The target is an RNase H type-1 domain-containing protein with the sequence: MQKVDVFIQTTAKGPVIKKHTAYMYVLKIVINGKEFIRNGKGTLENVTENQATLQAIIHALMRFHENCEIRINTSCEHVLNSCRNAWPQQWEKAGWTKANGKEVKNADLWQQYLNVSCGHVISWSDSAHEFTKYMEYELKKMEESWTK

The starting binder, a miniprotein of 82 residues, is: MDVKKLSKKEIKKLAKKYLKIYEKEYEKNKGKKPKDPEEILDKAFKLPIEHHLRVIRRAIKSNDYFILAYFIEEFLESLKNN

Here is the predicted structure of the unmutated complex.
Amino acid sequence: MQKVDVFIQTTAKGPVIKKHTAYMYVLKIVINGKEFIRNGKGTLENVTENQATLQAIIHALMRFHENCEIRINTSCEHVLNSCRNAWPQQWEKAGWTKANGKEVKNADLWQQYLNVSCGHVISWSDSAHEFTKYMEYELKKMEESWTK
Amino acid sequence: MDVKKLSKKEIKKLAKKYLKIYEKEYEKNKGKKPKDPEEILDKAFKLPIEHHLRVIRRAIKSNDYFILAYFIEEFLESLKNN
Repeated sequence: MQKVDVFIQTTAKGPVIKKHTAYMYVLKIVINGKEFIRNGKGTLENVTENQATLQAIIHALMRFHENCEIRINTSCEHVLNSCRNAWPQQWEKAGWTKANGKEVKNADLWQQYLNVSCGHVISWSDSAHEFTKYMEYELKKMEESWTK
Repeated sequence: MDVKKLSKKEIKKLAKKYLKIYEKEYEKNKGKKPKDPEEILDKAFKLPIEHHLRVIRRAIKSNDYFILAYFIEEFLESLKNN
């Protein structure tokens, strides 16, 4: 199974505030000692950090043509912790209802995530990486284009 | 065809129709892998792979109209380039 690193960043801040947001992903794969890089960028209207992060991950995973061993890097604690605890799988089985009887927020995005992530072996990280400053710079340029 | 203007019913109907075509292509090419490493990360549905079938089937079962619309657009684009 091929190993792939996926790096996710957005301009969104926090789980409550909805705003015009840029997202970016970088995909890195090494085959026979040779490095292959892909990226994608976009904008989202009226989204929270959780929503922007999920949409960035979904778009990144839609790039895959086979099952891979994927390490996803994100600083979004809610998304990272939810996935590490396998909560999305539990939510799907329970019909998108939390243990306390309330509906799961962003169930449509979590369903999309489960659809595109099925079959991969996924692990998560939140550490700084070789693309951190590059992605920060690219996202800042995008954000400045609509705040001037 | 403007996929953005399709109803949810039309999206699901087209997705099921195109999935059948994709399944036939998968069976013809079963066991083949992309030759170029970059194709692992490309969006193309030119070589149907079991993973793509799994994603689309899950999207149909879950009424994931975002994924289904994306699949329809990519499928139609692949026909233009052939």

The site combines a hydrophobic patch on the target's strands (Leu27, Ile29, Ile31, Phe36), a loop from Phe64 to Asn67, and a helical surface bearing Met62, Gln112, Asn115 and Val116. The binder's second helix lies against the strands and loop, its third reaches from the loop to Asn115, and its fourth covers Met62.

All structures and binding outcomes here are computed, and none is measured. Each design adds mutations to the baseline, the best binder so far. Mutated residues always belong to the binder, and the partners they touch belong to the target.

The first design changes leucine 41 to methionine and phenylalanine 66 to histidine. Leu41 rests against target Leu27, Ile29 and Phe64, and Phe66 against Met62 and Gln112. Here the pair lowers predicted binding. Met41 trades Phe64 for Phe36 and Arg38, while His66 loses Met62. Reduced hydrophobic contact may be the cost, though either mutation could be responsible.

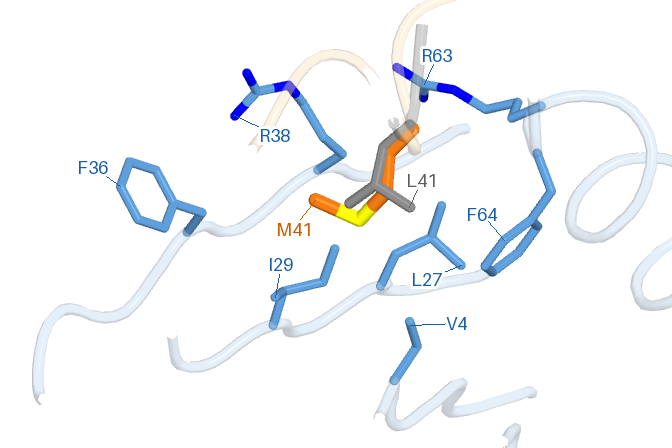
Leucine 41 (gray) to methionine (orange), with target residues including Leu27, Ile29 and Phe64 in blue. Throughout, dashed lines are the polar contacts of just the one model drawn; some don't hold up in repeat predictions, and the text doesn't count them.

Next come valine 55 to serine and arginine 58 to isoleucine. Val55 touches target Val116, while Arg58 forms a salt bridge with Glu92 and a hydrogen bond with Asn115. From what the model says, the pair likely diminishes binding greatly. No reliable pose emerges, so the loss of those interactions is only a plausible cause.

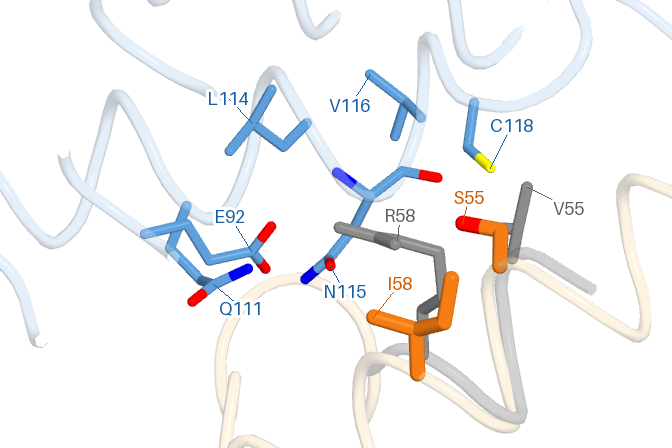
Valine 55 to serine and arginine 58 to isoleucine, overlaid on the earlier pose near target Glu92, Asn115 and Val116.

Another design changes lysine 43 to threonine and histidine 52 to threonine. Lys43 has a backbone hydrogen bond to target His65, and His52 grazes Phe64. Predicted affinity following these mutations turns out about unchanged. Both threonines only brush His65, but binder Ala44 now packs against it, perhaps compensating.

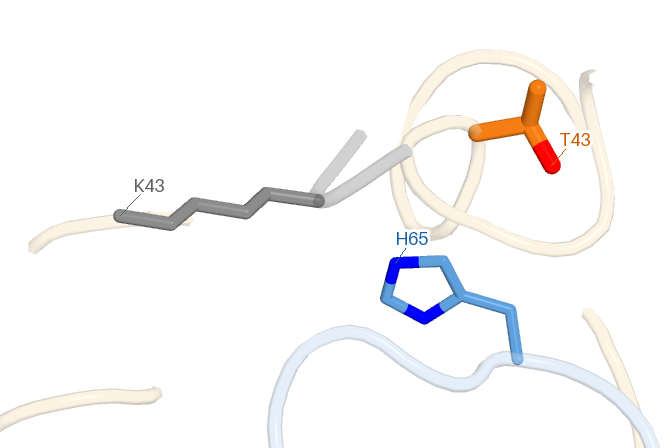
Lysine 43 to threonine beside target His65, with the old binder overlaid on the new pose.

Alanine 59 to methionine enlarges a residue that just reaches target Asn115. Here the mutation sharply lowers predicted binding. Met59 presses on Asn115, and binder Ile67 moves from target Val116 to Ile58. The added bulk may disturb how the neighboring helix sits.

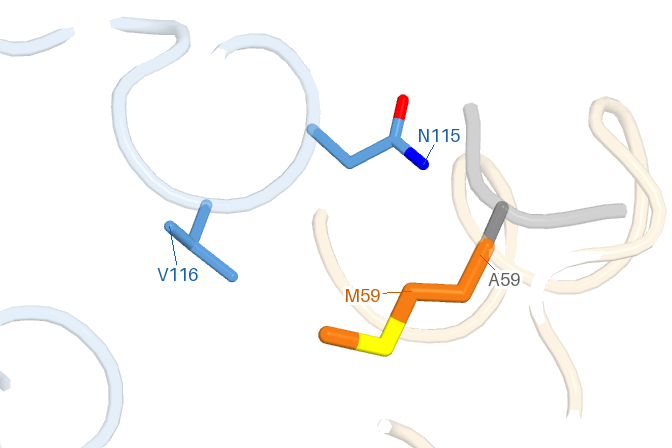
Alanine 59 to methionine, with target Asn115 and Val116.

Aspartate 42 to asparagine is paired with arginine 54 to histidine. Asp42 forms a salt bridge with target Arg38, while Arg54 hydrogen-bonds to Asn67 and touches Cys118. According to the model, the pair likely has little effect on binding. Asn42 makes a backbone hydrogen bond to His65, and His54 scarcely reaches Cys118. The two original polar links thus appear replaceable.

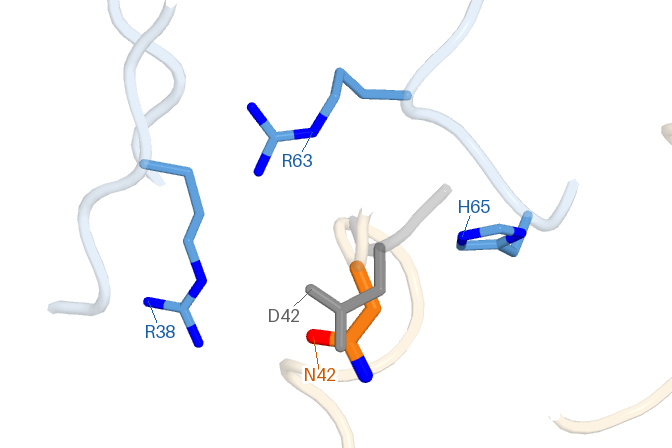
Aspartate 42 to asparagine, with target Arg38, Arg63 and His65.

Alanine 59 to asparagine puts an amide where a methyl group skims target Asn115. Computed affinity following this mutation turns out far lower, and the binder cannot be placed with confidence. Since both a polar and a nonpolar replacement fare badly, size is the likely problem.

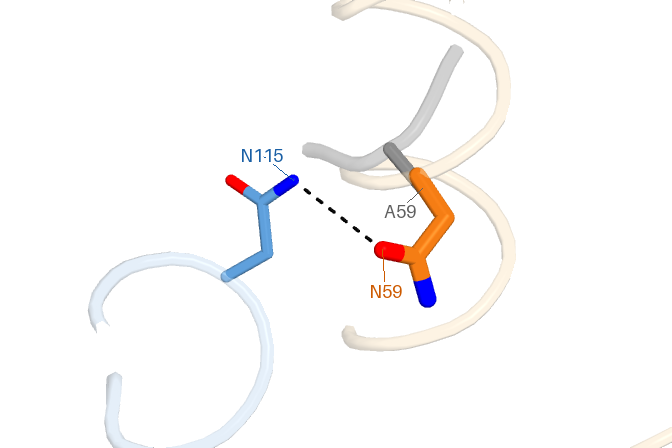
Alanine 59 to asparagine beside target Asn115.

Arginine 58 to isoleucine, now alone, replaces the side chain that engages target Glu92, Asn115 and Cys118. Here the mutation greatly lowers predicted binding, leaving no dependable pose. This loss needs no help from a mutation at position 55, probably because a short, branched hydrocarbon cannot supply arginine's polar bonds.

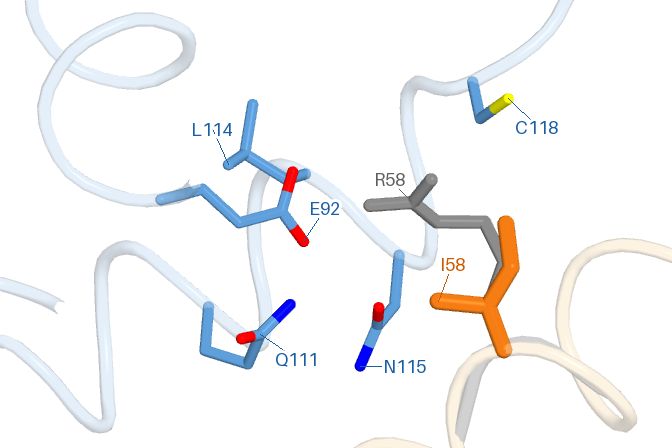
Arginine 58 to isoleucine, overlaid on the earlier pose near target Glu92, Asn115 and Cys118.

The next design combines glutamate 39 to arginine with alanine 59 to methionine. The original residues lightly touch target His65 and Asn115, respectively. From what the model says, the combination likely weakens binding severely. Its pose is uncertain. Met59 could account for the loss by itself, so little can be learned about Arg39.

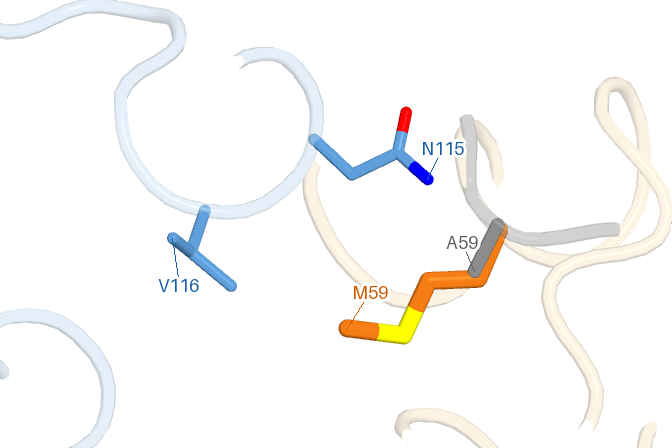
Alanine 59 to methionine, shown with target Asn115 and Val116.

Lysine 43 to serine accompanies phenylalanine 66 to lysine. Lys43 has its backbone bond to target His65, and Phe66 lies on Met62 and Gln112. Predicted affinity following the pair turns out much lower. Ser43 hardly meets His65, and Lys66 keeps only Gln112. As with histidine at 66, the Met62 contact disappears, suggesting that a large, uncharged ring suits this surface better, although neither design isolates the position.

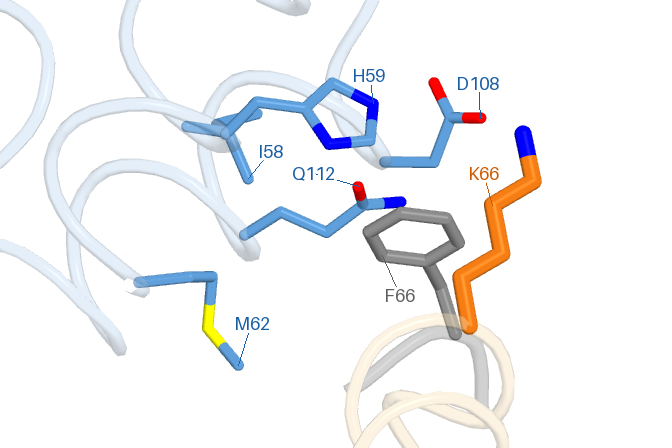
Phenylalanine 66 to lysine, with target His59, Met62 and Gln112.

Isoleucine 49 to glutamate comes with arginine 54 to lysine. Ile49, in a binder loop, touches target His65, and Arg54 contacts Asn67 and Cys118. Here the pair raises predicted binding and becomes the baseline. Glu49 lies against His65 and Glu66, Lys54 only grazes Cys118, and binder His51 gains a hydrogen bond to the Cys118 backbone. That bond may help, but the contacts explain the gain poorly, especially as Glu49 approaches a like charge.

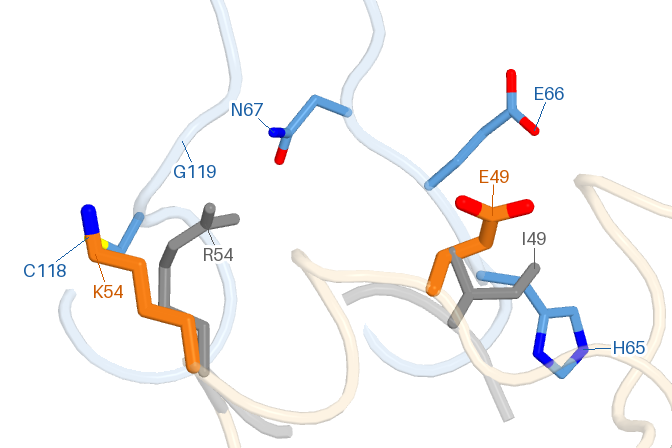
Isoleucine 49 to glutamate and arginine 54 to lysine, with target His65, Glu66, Asn67 and Cys118.

The following design changes leucine 41 to lysine and phenylalanine 66 to tyrosine. In the baseline, Leu41 sits among target Val4, Leu27, Ile29, Arg38 and Phe64, while Phe66 meets His59, Met62 and Gln112. From what the model says, the pair likely enhances binding greatly, and both mutations are carried forward. The binder shifts: Lys41 lies on Phe36, Tyr66 hydrogen-bonds to His59, and binder Ile40 leaves the target loop for Ile31. Tyrosine keeps the ring while adding a hydroxyl, and lysine's long chain can rest on an aromatic face. Either feature, or the new seating as a whole, may underlie the gain.

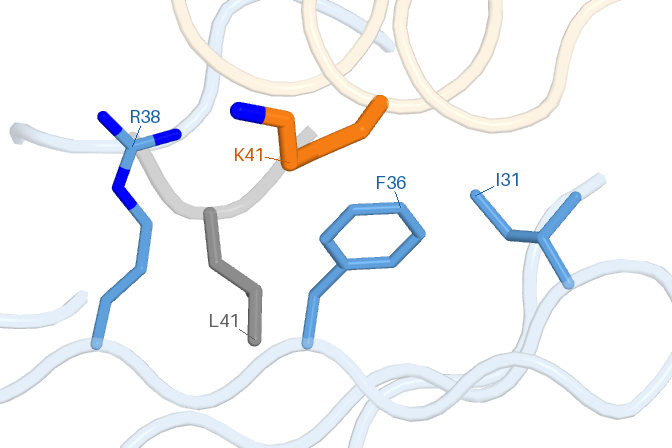
Leucine 41 to lysine near target Ile31, Phe36 and Arg38, with the old binder overlaid on the new pose.

Aspartate 64 to glutamate lengthens a loop residue that touches and hydrogen-bonds to target Gln112. Modelled affinity following this mutation turns out higher, making it the baseline. Glu64 stays against Gln112 and bonds to Asn115, plausibly because the extra methylene improves its reach. Binder Lys4, His52 and Val55 also gain hydrogen bonds while His51 loses some, so the benefit may not be purely local.

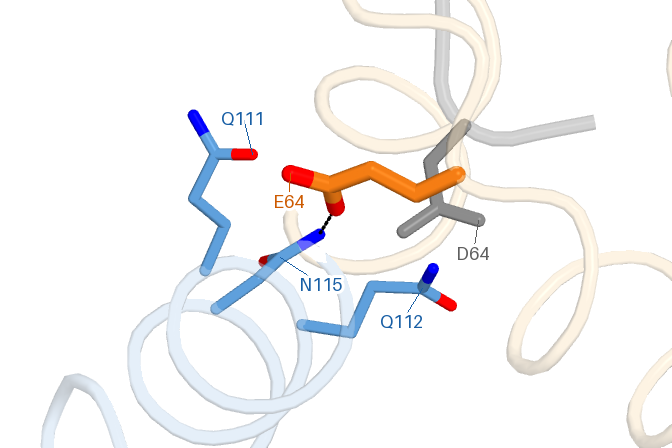
Aspartate 64 to glutamate, with target Gln111, Gln112 and Asn115.

Glutamate 74 to isoleucine replaces a fourth-helix residue that hydrogen-bonds to target His65. Here the mutation keeps predicted binding roughly steady and is not retained. Ile74 settles against Met62 and Arg63, so new packing may offset the missing bond.

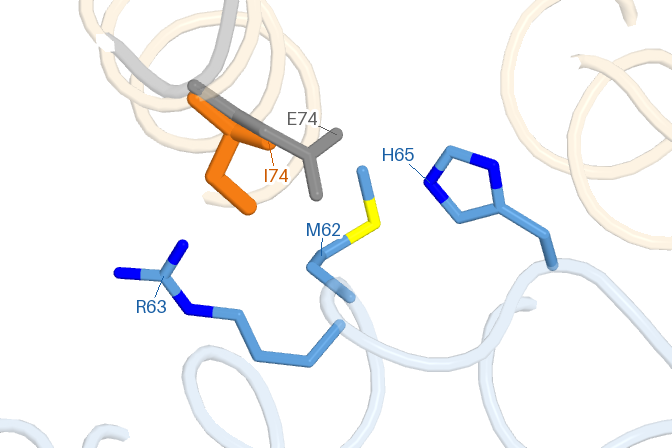
Glutamate 74 to isoleucine, with target Met62, Arg63 and His65.

Glutamate 49 to aspartate shortens the acid lying against target His65 and Glu66. By the model's account, this likely has no real effect on binding, and the baseline stands. Asp49 keeps both partners and the nearby like charge, suggesting that exact length matters little here.

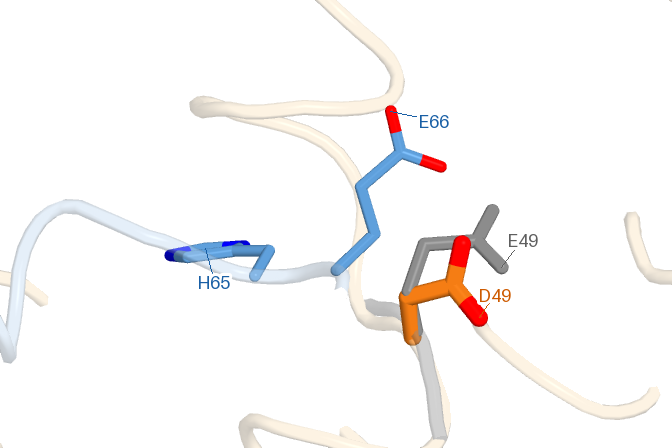
Glutamate 49 to aspartate, with target His65 and Glu66.

Leucine 47 to phenylalanine is combined with glutamate 74 to alanine. Both original residues hydrogen-bond to target His65, Leu47 by a backbone bond. Predicted affinity following the pair turns out far lower. Neither new residue holds a stable contact, the pose moves, and binder Pro37 and Ile40 lose packing partners. Because isoleucine is tolerated at 74, losing the acid alone is an unlikely explanation. Phe47, alanine's small size, or both may be responsible.

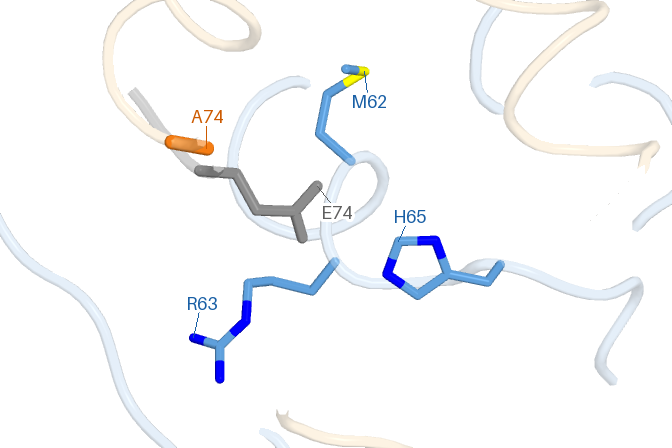
Glutamate 74 to alanine, with target Met62, Arg63 and His65.

Glutamate 38 to glutamine neutralizes a second-helix residue in glancing contact with target Phe36. Here the mutation leaves predicted binding about level, and Glu38 stays. Gln38 touches Phe36 just as lightly, so charge at this edge seems unimportant.

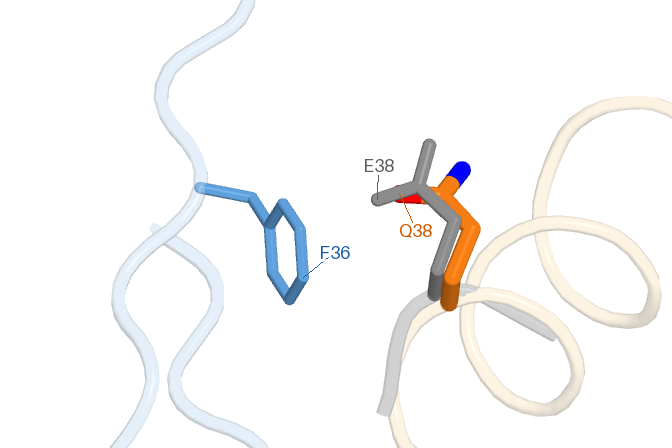
Glutamate 38 to glutamine beside target Phe36.

Arginine 58 to histidine alters a residue that now hydrogen-bonds twice to target Asn115 and also touches Cys118. From what the model says, the mutation likely diminishes binding. His58 still rests on Asn115 but loses both bonds and the Cys118 contact. Together with the isoleucine result, this suggests a need for arginine's length and hydrogen-bond donors.

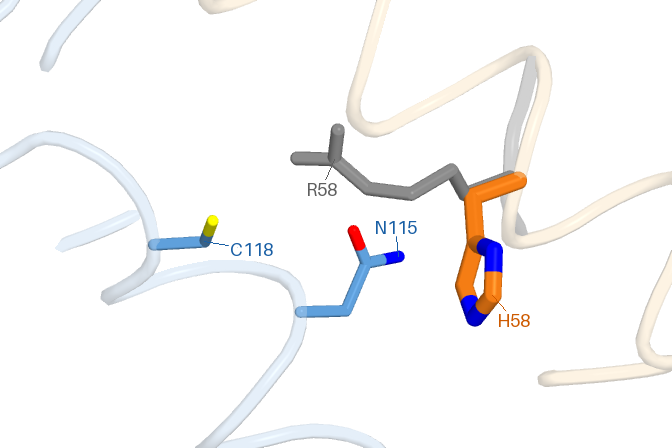
Arginine 58 to histidine, with target Asn115 and Cys118.

Glutamate 38 to asparagine is joined by isoleucine 40 to leucine. Glu38 skims target Phe36, and Ile40 fits against Gln2 and Ile31. Computed affinity following the pair turns out lower. Asn38 remains peripheral, Leu40 keeps only Ile31, and binder His52 and Tyr70 lose hydrogen bonds to His65 and Tyr23. Tolerance of glutamine at 38 points toward the altered branching at 40, without proving it.

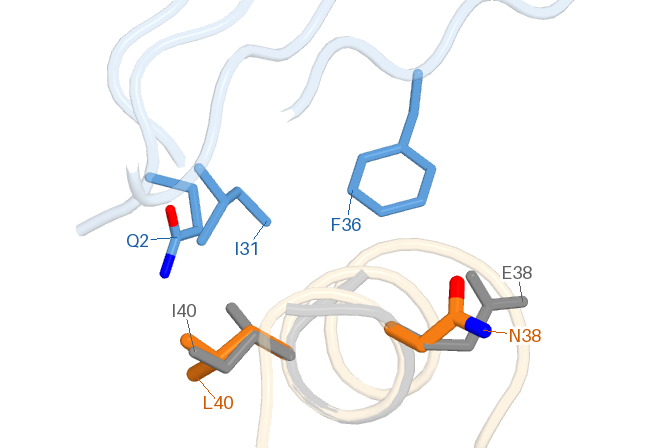
Glutamate 38 to asparagine and isoleucine 40 to leucine, with target Gln2, Ile31 and Phe36.

Lysine 43 to valine is paired with glutamate 64 to methionine. Lys43 now forms a salt bridge with target Glu66, and Glu64 bonds to Asn115. Here the pair lowers predicted binding steeply. Val43 has no lasting contact, Met64 lies on Gln111, Gln112 and Asn115 without hydrogen bonding, and binder Ala44 loses its backbone bond to His65. Added packing apparently cannot replace these polar links, though each mutation's share is unknown.

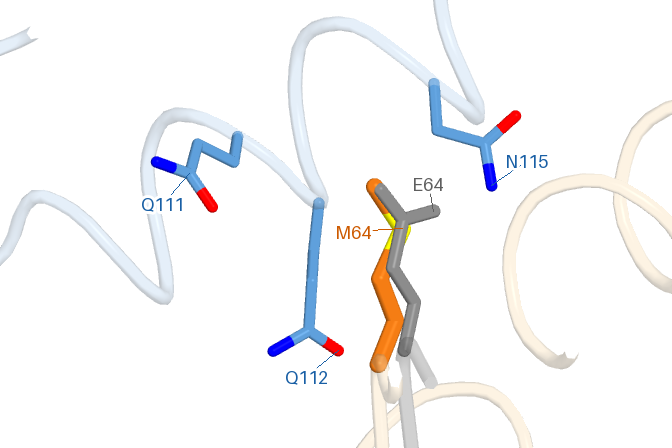
Glutamate 64 to methionine, with target Gln111, Gln112 and Asn115.

The best design carries Lys41, Glu49, Lys54, Glu64 and Tyr66. It has a confidently modelled interface and is predicted to bind far better than the start. Its sequence is: MDVKKLSKKEIKKLAKKYLKIYEKEYEKNKGKKPKDPEEIKDKAFKLPEEHHLKVIRRAIKSNEYYILAYFIEEFLESLKNN

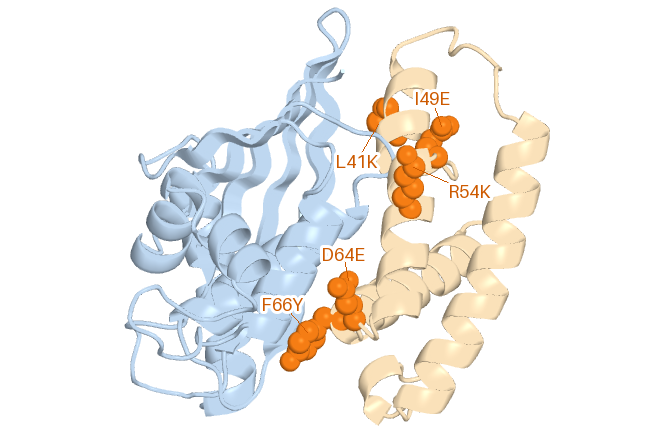
The whole final complex, with the target pale blue, the binder pale orange and the side chains that differ from the start as orange spheres.

The predictions favor a binder that joins two packed surfaces with a network of hydrogen bonds. On the target's strands, binder Phe45 occupies the hydrophobic patch around Leu27 and Ile29, while Pro37, Ile40 and Lys41 cover Ile31 and Phe36. On the target's helices, binder Ile67 and Tyr70 cover Met62, and Tyr66 ends up against Gln55, Leu109 and Gln112. Between them, the target loop from His65 to Asn67 is held by the binder's backbone at 44, 46 and 47, by His51 and His52, and by the Lys43 salt bridge.

The clearest predicted preferences surround target Asn115: arginine at binder position 58, a small alanine at 59, and glutamate at 64. Lys41 with Tyr66, and Glu49 with Lys54, are favored as pairs, while positions 38, 49 and 74 accept some substitution. The predictions argue against enlarging residue 59 or shortening Arg58 and, less directly, against histidine or lysine at 66 or nonpolar residues at both 43 and 64.